# Design review: an antibody Fv against a Kaiserbacteria ASCH domain-containing protein

Target, an ASCH domain-containing protein from Candidatus Kaiserbacteria: MATHNLGVKWFLLDSLRSGRKDLEIRVRGRYIDSIHEGDTIIFNGREQRRVKKISHFASFDSAVTGESVKRIAPGRSRNATISFLRELHGRQEQRGVVVFELEMLGPPMAETGG

Starting Fv, numbered sequentially along each chain: VH: EVQLQQSGPELVQPGASVKISCKTSGYDFTDHSMHWVKQSHGKSLEWIGGILIVFDVISYKQSFKDKATLTVDKSSSTAYMELNSLTSEDSAVYYCATKGTSYWGQGTLVTVSA VL: DILLTQSPAILSVSPGERVSFSCRASQSVEDYLHWFQQRINGSPRLLIEYISILASGIPSRFSGSGSGTDFTLTINSVESEDIADYYCQQDLLDPYTFGSGTKLEIK

Backbone model:
């Protein structure tokens, strides 16, 4: 089991902290491909999650569905989310897409800060 | 062809405000975020902030939160940055730019006279 | 904030020489490290995106490499048109940050 650091945009942090966002989507690459099921991800140096499952897709179109968008970017539309991801990741989408299913490391947080 | 056309140079007195425009063409305005960058004479580039238009999310570097106001007008495909309470430290060239795929405006020189 | 440290501040080389520019990040920027060229009186121009992907219209003498925190821009055979300032930039986390730049001079 290894520990990895990932950055997530600040406007997704509340949904990540609450657990409403429990899917993280990335493009394939040397760093992302080193992350395995059972590993720990630390988001923005603070939010820790265990990788429960890893799924692979050819594109954002196949990875982001009406259902998965609710877990990737809660409250955002599918089309807006794909547009955001394509701008963020550019031509790296051609490498393929990875979705990390995330779970809390310990008991769910009893209170929220925000 | 993608173009970002900025408004012309500004010569202003301390304490004044300026509003710089960045008119875009050649792409769907909402498909890319819009960012503003400061370059003081002989110095590196400094990110001021940006608007993720598809999500209506605005981010500022902390040092610019009380200095700059970013807006967009989707109907004219134009982004704006207003700088308030100008001092000599605000004298610089200001660029608008799309994220990373990198269309940049020609720059707008702001000179704050003593 | 993620600090990008570029070295050296100035590179002075002869035409045809191979030159490398260093960029070091204070923390991992994953693959979100980009390189820009800025000629005198010009706007920045994207050279390399996502560490190693050559931007459209950029000559193949430019290349990028690295991972995580240590990144290199290389010009295999410098030409006179390459006189410019070169910046690295990260857009993984807000605020986006630029390196201080490396000036390329041609002898």
């Amino acid at each position: 089991m290894a520990t990895h650091n990932l950055g997530v945009k600040w406007f997704l942090l509340d949904s990540l902290r609450s657990g409403r966002k429990d899917l993280e989507i990335r493009v394939r690459g040397r760093y992302i491909d080193s992350i395995h099921e059972g590993d720990t991800i630390i988001f923005n140096g603070r939010e820790q999650r265990r990788v429960k499952k890893i799924s692979h897709f050819a594109s954002f179109d196949s990875a982001v569905t009406g259902e998965s968008v609710k877990r990737i970017a809660p409250g955002r539309s599918r089309n807006a989310t794909i547009s955001f991801l394509r701008e963020l990741h550019g031509r790296q989408e051609q490498r393929g897409v990875v979705v990390f299913e995330l779970e809390m490391l310990g008991p769910p947080m009893a209170e929220t800060g925000g | 062809e993608v173009q970002l056309q900025q408004s012309g140079p500004e010569l202003v007195q301390p304490g004044a405000s300026v509003k710089i425009s960045c008119k875009t063409s050649g792409y769907d305005f909402t498909d890319h975020s819009m960012h503003w960058v400061k370059q003081s004479h002989g110095k590196s580039l400094e990110w001021i902030g940006g608007i993720l238009i598809v999500f209506d999310v605005i981010s500022y570097k902390q040092s610019f939160k009380d200095k700059a106001t970013l807006t967009v007008d989707k109907s004219s495909s134009t982004a704006y940055m207003e700088l308030n309470s100008l001092t000599s430290e605000d004298s610089a060239v200001y660029y608008c730019a799309t994220k990373g795929t990198s269309y940049w405006g020609q720059g707008t020189l702001v000179t704050v006279s003593a | 904030d993620i600090l990008l440290t570029q070295s050296p501040a100035i590179l002075s080389v002869s035409p045809g020489e191979r030159v490398s520019f260093s960029c070091r990040a204070s923390q991992s920027v994953e693959d979100y490290l980009h390189w820009f060229q800025q000629r005198i009186n010009g706007s920045p121009r994207l050279l390399i995106e996502y560490i190693s992907i050559l931007a459209s219209g950029i000559p193949s003498r430019f290349s990028g490499s690295g991972s995580g925190t240590d990144f290199t821009l290389t010009i295999n055979s410098v030409e006179s048109e390459d006189i410019a300032d070169y910046y690295c930039q990260q857009d993984l986390l807000d605020p986006y940050t630029f390196g201080s730049g490396t000036k390329l001079e041609i002898k």

The structures and binding effects described here were all computed, not measured.

1. My guess from the models was that VH F55->L / VL A55->S weakened binding. In CDR-H2, VH F55 had rested against target F11, R76, A80, T81 and F84. Leucine kept the backbone hydrogen bond to R76 but lost the packing on R76 and T81, suggesting it was too small for this site. VL A55, in CDR-L2, had only grazed the target. The starting design remained the current lead.

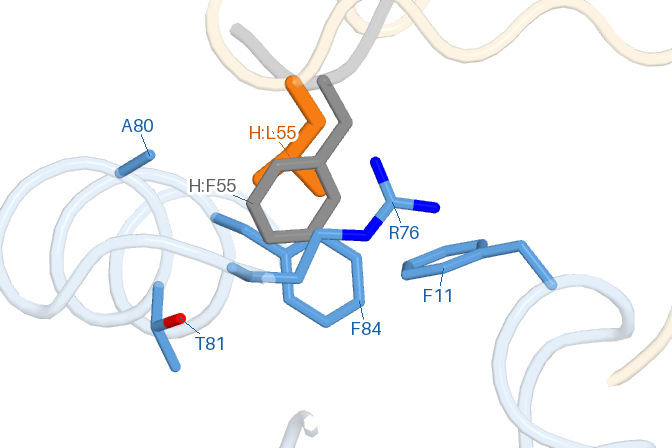
VH F55->L beside target F11, R76, A80, T81 and F84, with the old side chain gray, the new one orange and target residues blue. Only one of the repeated predictions is pictured each time, with dashes for its possible hydrogen bonds; some don't hold up in repeat predictions, and the text doesn't count them.

2. VH S33->F / VH F55->L / VL D31->N / VL D94->V rendered the binder far less potent in the prediction. No reliable complex emerged, so the cause was uncertain. The replacements removed side chains that had bonded to target E87 (VH S33, CDR-H1), R95 (VL D31, CDR-L1) and W10 (VL D94, CDR-L3), and again shrank VH F55.

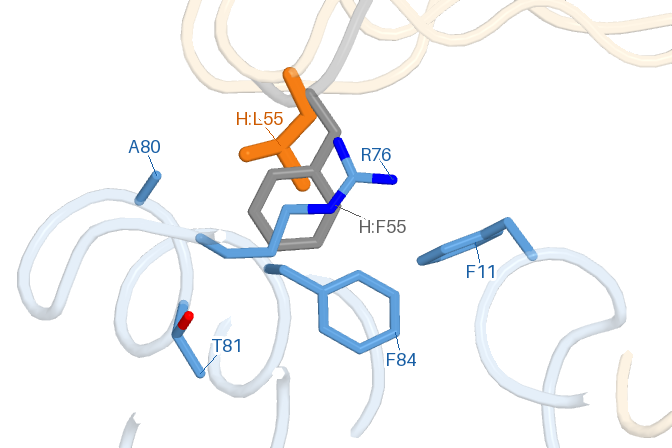
VH F55->L, overlaid on the earlier pose, near target F11, R76 and F84.

3. VH F55->S / VL Y32->E / VL E49->M / VL L54->D in the binder — predicted to weaken binding greatly. This variant also lacked a credible pose. It gave up the VH F55 ring, the ring of VL Y32 against target H89, and the salt bridge from framework residue VL E49 to target R91; any of these could have mattered.

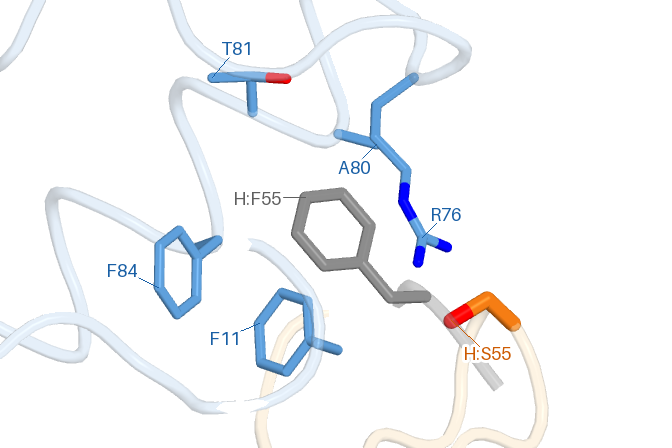
VH F55->S, overlaid on the earlier pose, near target F11, A80 and F84.

4. VH H32->N / VH K99->F / VL E30->W / VL L54->Q was predicted to be highly unfavorable for binding. The model could not place it with confidence. In CDR-L1, VL E30 had paired with target R26 and hydrogen-bonded to the G7 backbone, a job ill-suited to bulky, uncharged tryptophan. In CDR-H3, VH K99 had bonded to the target backbone at E87 and L88.

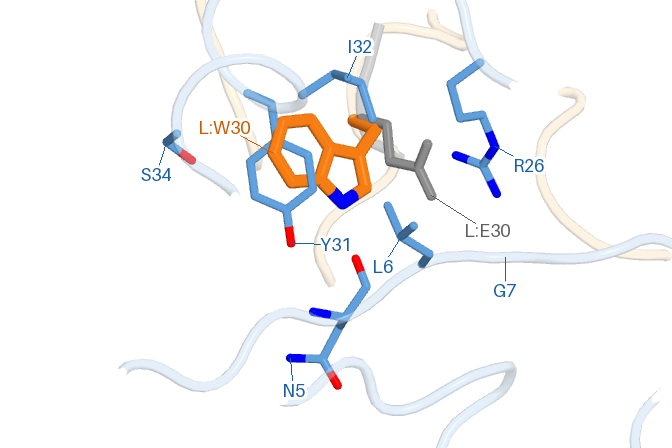
VL E30->W, overlaid on the earlier pose, near target L6, G7, R26 and Y31.

5. Predicted binding under VH D31->E / VL D31->N / VL I53->E was improved. In CDR-L2, VL I53 had hardly reached the target, whereas glutamate formed salt bridges with R91 and R95 on a target helix. VL N31 traded its predecessor's R95 salt bridge for a hydrogen bond to target Q92, and the longer VH E31 bonded to target S83. Better polar pairing probably helped, though no replacement was tested alone. This variant became the current lead.

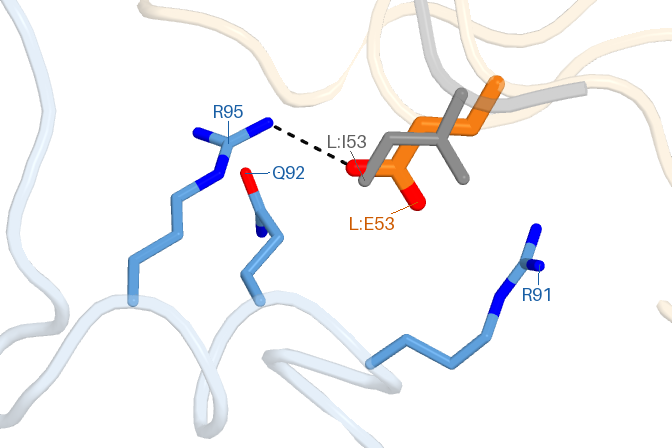
VL I53->E beside target R91, Q92 and R95.

6. My expectation was that VH L52->I / VL E30->D / VL Y50->F / VL E53->D weakened binding. Both shortened acids lost their salt bridges, VL D30 with target R26 and VL D53 with target R91 and R95, suggesting that reach mattered as well as charge. In CDR-L2, VL F50 still lay against target H89 and Q92 but lacked the tyrosine's hydrogen bonds to the L88 and G90 backbone.

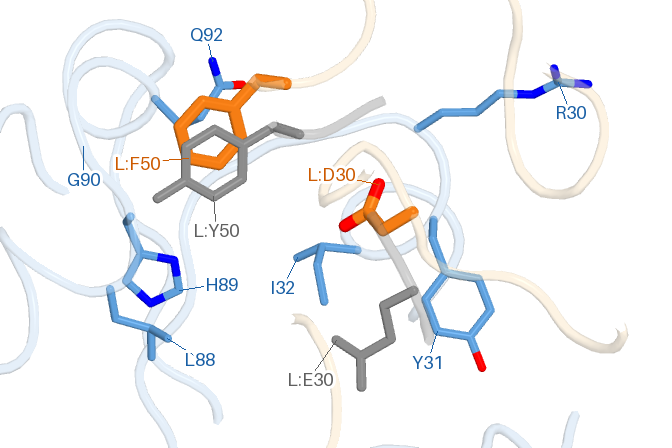
VL Y50->F and VL E30->D with target Y31, L88, H89, G90 and Q92.

7. VH L52->I / VL L54->A rendered the binder neither more nor less potent, as modelled. In CDR-H2, isoleucine covered target F11 and F84 as leucine had, so either hydrophobic shape seemed acceptable. VL A54 lost a backbone hydrogen bond to target R91 at no evident cost. The current lead was retained.

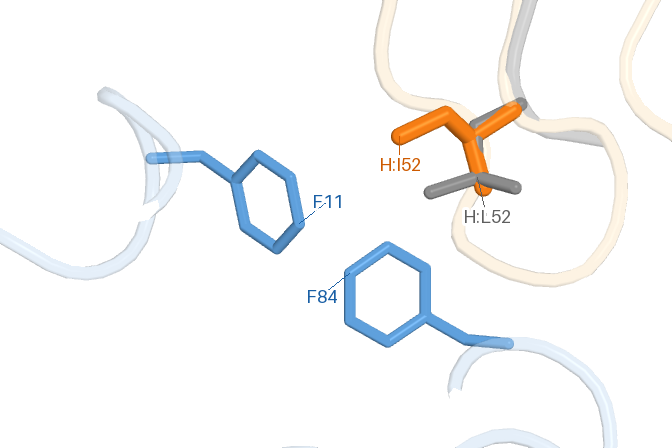
VH L52->I beside target F11 and F84.

8. VH S33->D / VL E30->S / VL L54->F in the binder — expected to weaken binding sharply. VH S33 had hydrogen-bonded to target E87; aspartate, probably repelled by that acid, made no lasting contact. VL S30 lost the bonds to target R26 and G7, and VL F54 no longer held target R91. CDR-H2 also lost packing on target F11 and F84.

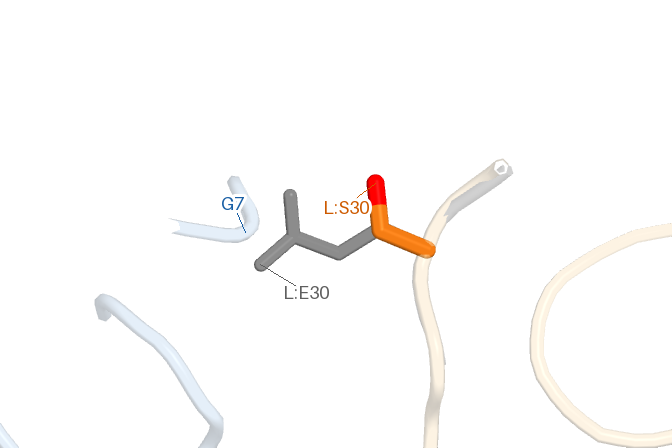
VL E30->S near target G7, with the old binder overlaid on the new pose.

9. VH S33->D / VH G100->L / VL Y50->F was computed to be very unfavorable for binding. Here VH D33 stayed beside target E87, replacing serine's side-chain hydrogen bond with a likely repulsion between negative charges. VH L100, in CDR-H3, found no steady partner, and VL F50 again gave up its bonds to the target backbone.

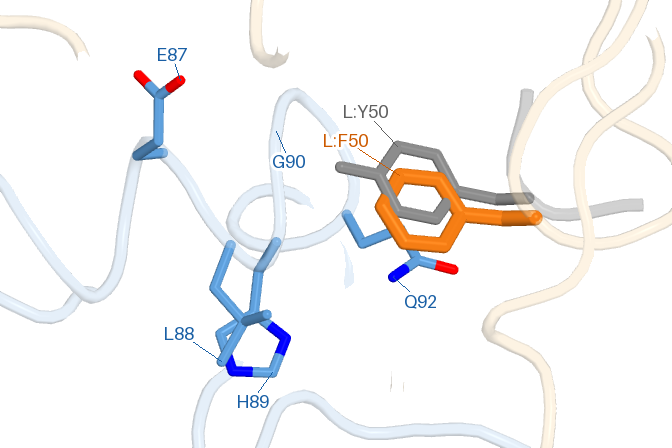
VL Y50->F beside target L88, H89, G90 and Q92.

10. Modelled binding under VH S33->N / VL E30->R / VL L92->Y was severely impaired. Without a trustworthy pose, explanations were tentative. Arginine put a positive charge where VL E30 had paired with target R26, while tyrosine added bulk where VL L92, in CDR-L3, had lain against target G7. The small VH S33 hydroxyl was also gone.

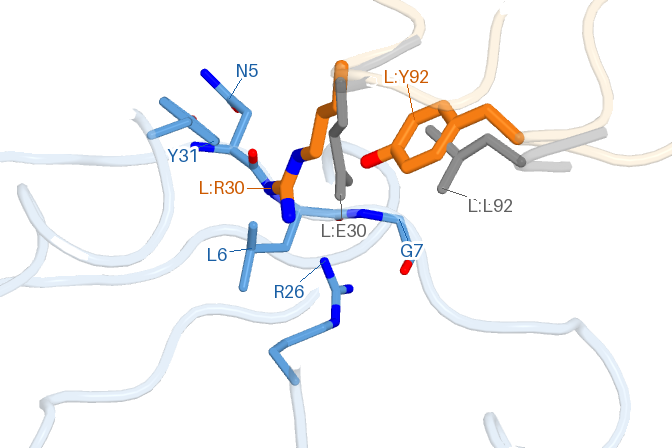
VL E30->R and VL L92->Y, overlaid on the earlier pose, near target L6, G7 and R26.

11. My reading of the prediction was that VH V54->P / VL D91->N strengthened binding. Proline kept valine's packing on target A80 and added S83 on the same helix, perhaps also stiffening CDR-H2. VL N91, in CDR-L3, preserved the backbone hydrogen bond to target K9, and VL Y50 gained packing on target L88. The replacements' contributions could not be separated. Both entered the current lead.

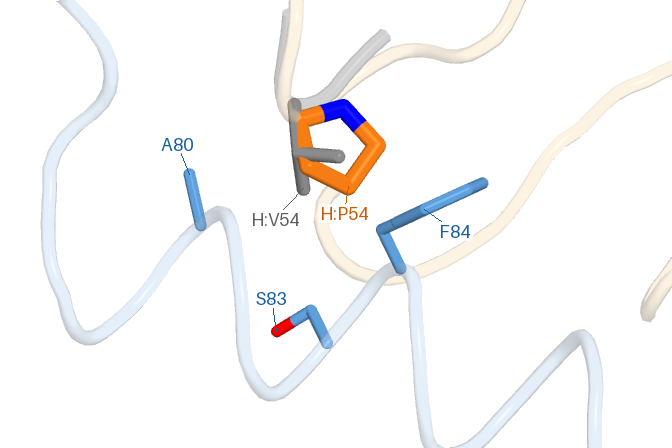
VH V54->P beside target A80, S83 and F84.

12. VH H32->N / VL L54->S left the binder about equally potent in the prediction. In CDR-H1, asparagine touched target E87 without histidine's hydrogen bond, while VH K99 gained a backbone bond to that residue, possibly compensating. VL S54 held target R91 through the backbone, which evidently did not require leucine. The current lead stood.

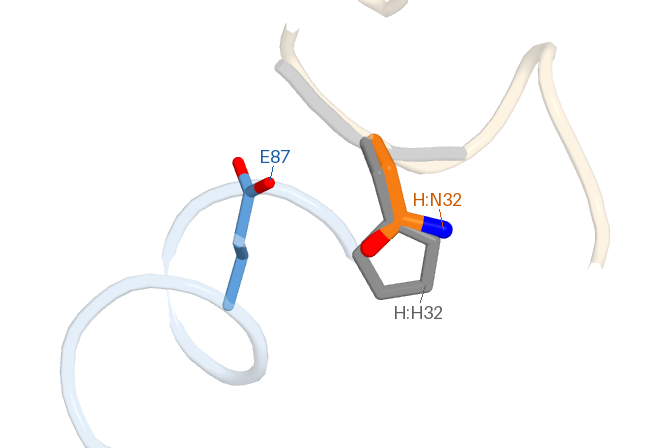
VH H32->N beside target E87.

13. VH S59->P / VH K99->L / VL N31->D in the binder — predicted to weaken binding substantially. In CDR-H2, proline touched target W10 but lost serine's hydrogen bond to it. VL D31 dropped the bond to target Q92 without regaining a salt bridge to R95, perhaps because VL E53 now served that arginine. VH position 99 only brushed target E87 before and after, so its contacts explained little.

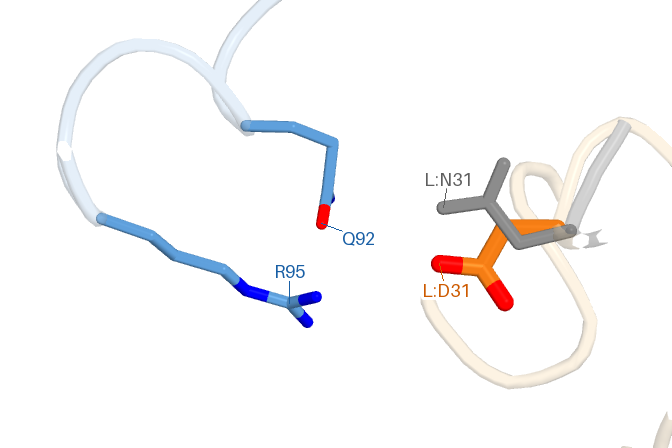
VL N31->D near target Q92 and R95.

14. VH S33->T / VH F55->Y / VL Y50->H / VL L93->G was predicted to be strongly unfavorable for binding. VH T33 kept the bonds to target E87. VH Y55 gained a hydrogen bond to target T81 but left F84, probably a poor exchange at a hydrophobic site. VL H50 lost target G90, and VL G93 had no side chain to cover target G7, while neighboring VL L92 lost its bond to K9.

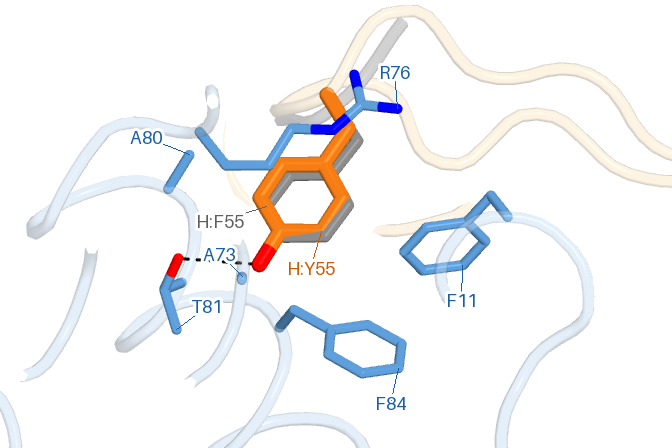
VH F55->Y among target F11, R76, A80, T81 and F84.

15. Computed binding under VH F55->V / VH G100->H / VL Y50->T / VL A55->Y was greatly impaired. VH V55, like leucine earlier, no longer packed against target R76 or T81. VL T50 reached only target Q92, leaving H89 without that ring. VH H100 added contact with target E87 and L88, but VH S59 and VL D94 lost their hydrogen bonds to target W10. VL Y55 made no stable contact.

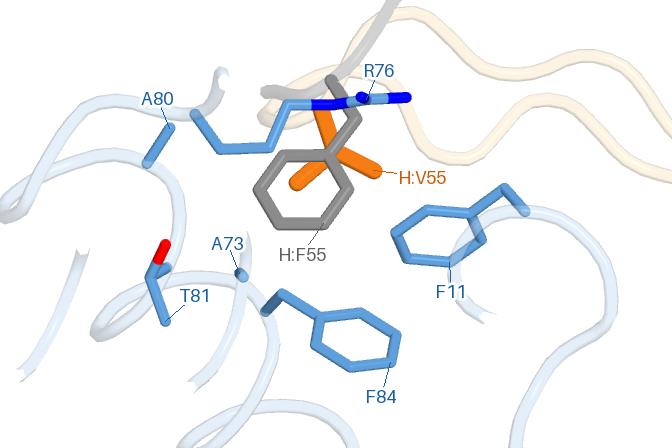
VH F55->V among target F11, R76, A80, T81 and F84.

16. My guess from the models was that VH S33->E / VH F55->W / VL Y50->I / VL E53->L weakened binding markedly. VH W55 extended its packing to target L12 and A73, but any benefit was apparently outweighed. VH E33 set another acid against target E87, VL I50 kept only target Q92, and VL L53 forfeited the salt bridge to target R95.

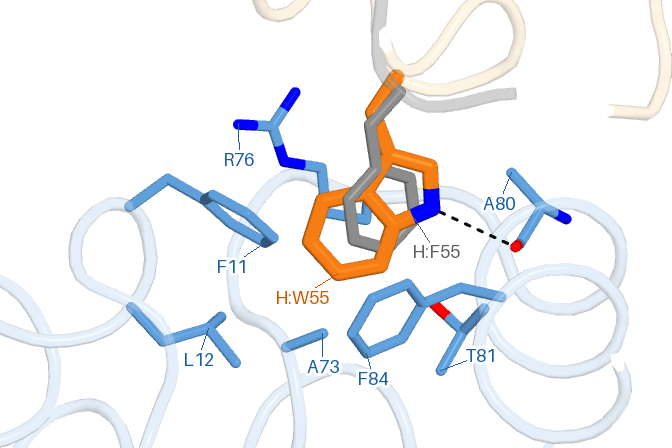
VH F55->W among target F11, L12, A73, R76 and F84.

17. VH I58->Q / VL E30->M / VL Y50->R / VL L93->W rendered the binder much less potent, as computed. VL M30 still touched target L6 but lost the bonds to R26 and G7, again suggesting a need for the carboxylate. VL R50 kept a bond to the target L88 backbone but lost the ring's packing. VL W93 shifted from target G7 to N44, and VH position 58 remained peripheral.

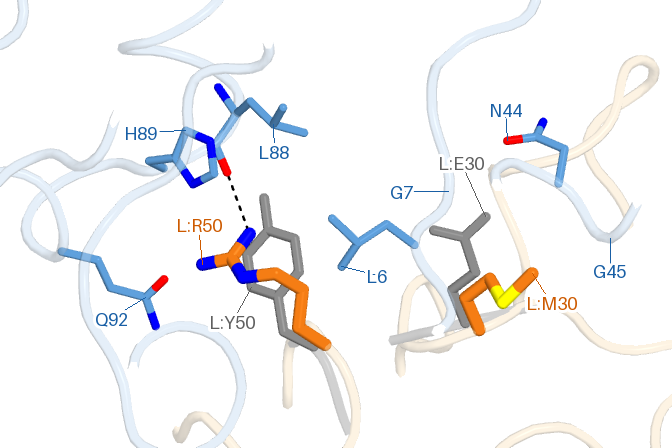
VL Y50->R and VL E30->M near target L6, G7, L88 and H89, with the old binder overlaid on the new pose.

18. VH H32->N / VL Y32->F / VL Y50->F / VL L54->S in the binder — predicted to strengthen binding. The asparagine and serine together had been neutral in variant 12, which pointed to the phenylalanines. Both lost their hydroxyl bonds, yet VL F32 stayed against target L88 and H89, and VL F50 against H89 and Q92. Less polar rings may have been easier to bury, though the contacts alone did not explain the gain. The earlier setbacks containing VL F50 might therefore have come from its companion replacements. This variant became the current lead.

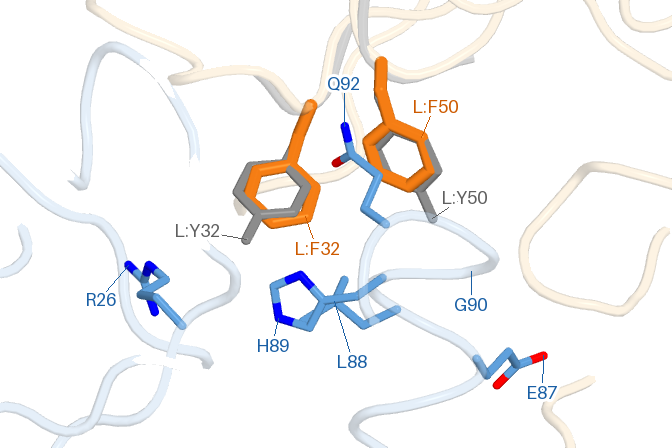
VL Y50->F and VL Y32->F around target L88, H89 and Q92.

Variant 18 was the best design overall, with a confidently modelled interface and far better predicted binding than the start. It carried VH D31->E / VH H32->N / VH V54->P / VL D31->N / VL Y32->F / VL Y50->F / VL I53->E / VL L54->S / VL D91->N.

Final sequence: VH: EVQLQQSGPELVQPGASVKISCKTSGYDFTENSMHWVKQSHGKSLEWIGGILIPFDVISYKQSFKDKATLTVDKSSSTAYMELNSLTSEDSAVYYCATKGTSYWGQGTLVTVSA VL: DILLTQSPAILSVSPGERVSFSCRASQSVENFLHWFQQRINGSPRLLIEFISESASGIPSRFSGSGSGTDFTLTINSVESEDIADYYCQQNLLDPYTFGSGTKLEIK

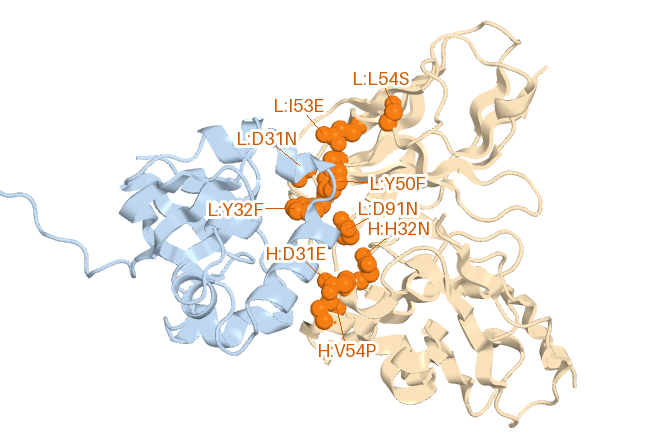
The final complex, with the target pale blue, the binder pale orange and side chains that differ from the start as orange spheres.

The predictions favored hydrophobic cover over two target patches. Around F11, A80 and F84, this came from phenylalanine at VH 55, leucine or isoleucine at VH 52, and proline at VH 54. Around L88 and H89, it came from aromatic rings at VL 32 and VL 50, best as a pair of phenylalanines.

They also favored glutamates at VL 30, VL 49 and VL 53, facing target R26, R91 and R95 respectively. Hydrogen bonds completed the interface: VH S33 to target E87, VH E31 to S83, VL N31 to Q92, and VH S59 and VL D94 to W10. VL L92 and VL L93 covered target G7, while VL 54 tolerated alanine or serine.

Since replacements always came in groups, the cautions applied to combinations. The predictions disfavored variants that put an acid at VH 33, shrank VH F55, substituted histidine or a nonaromatic side chain at VL 50, or shortened, neutralized or reversed the acids facing the target's arginines.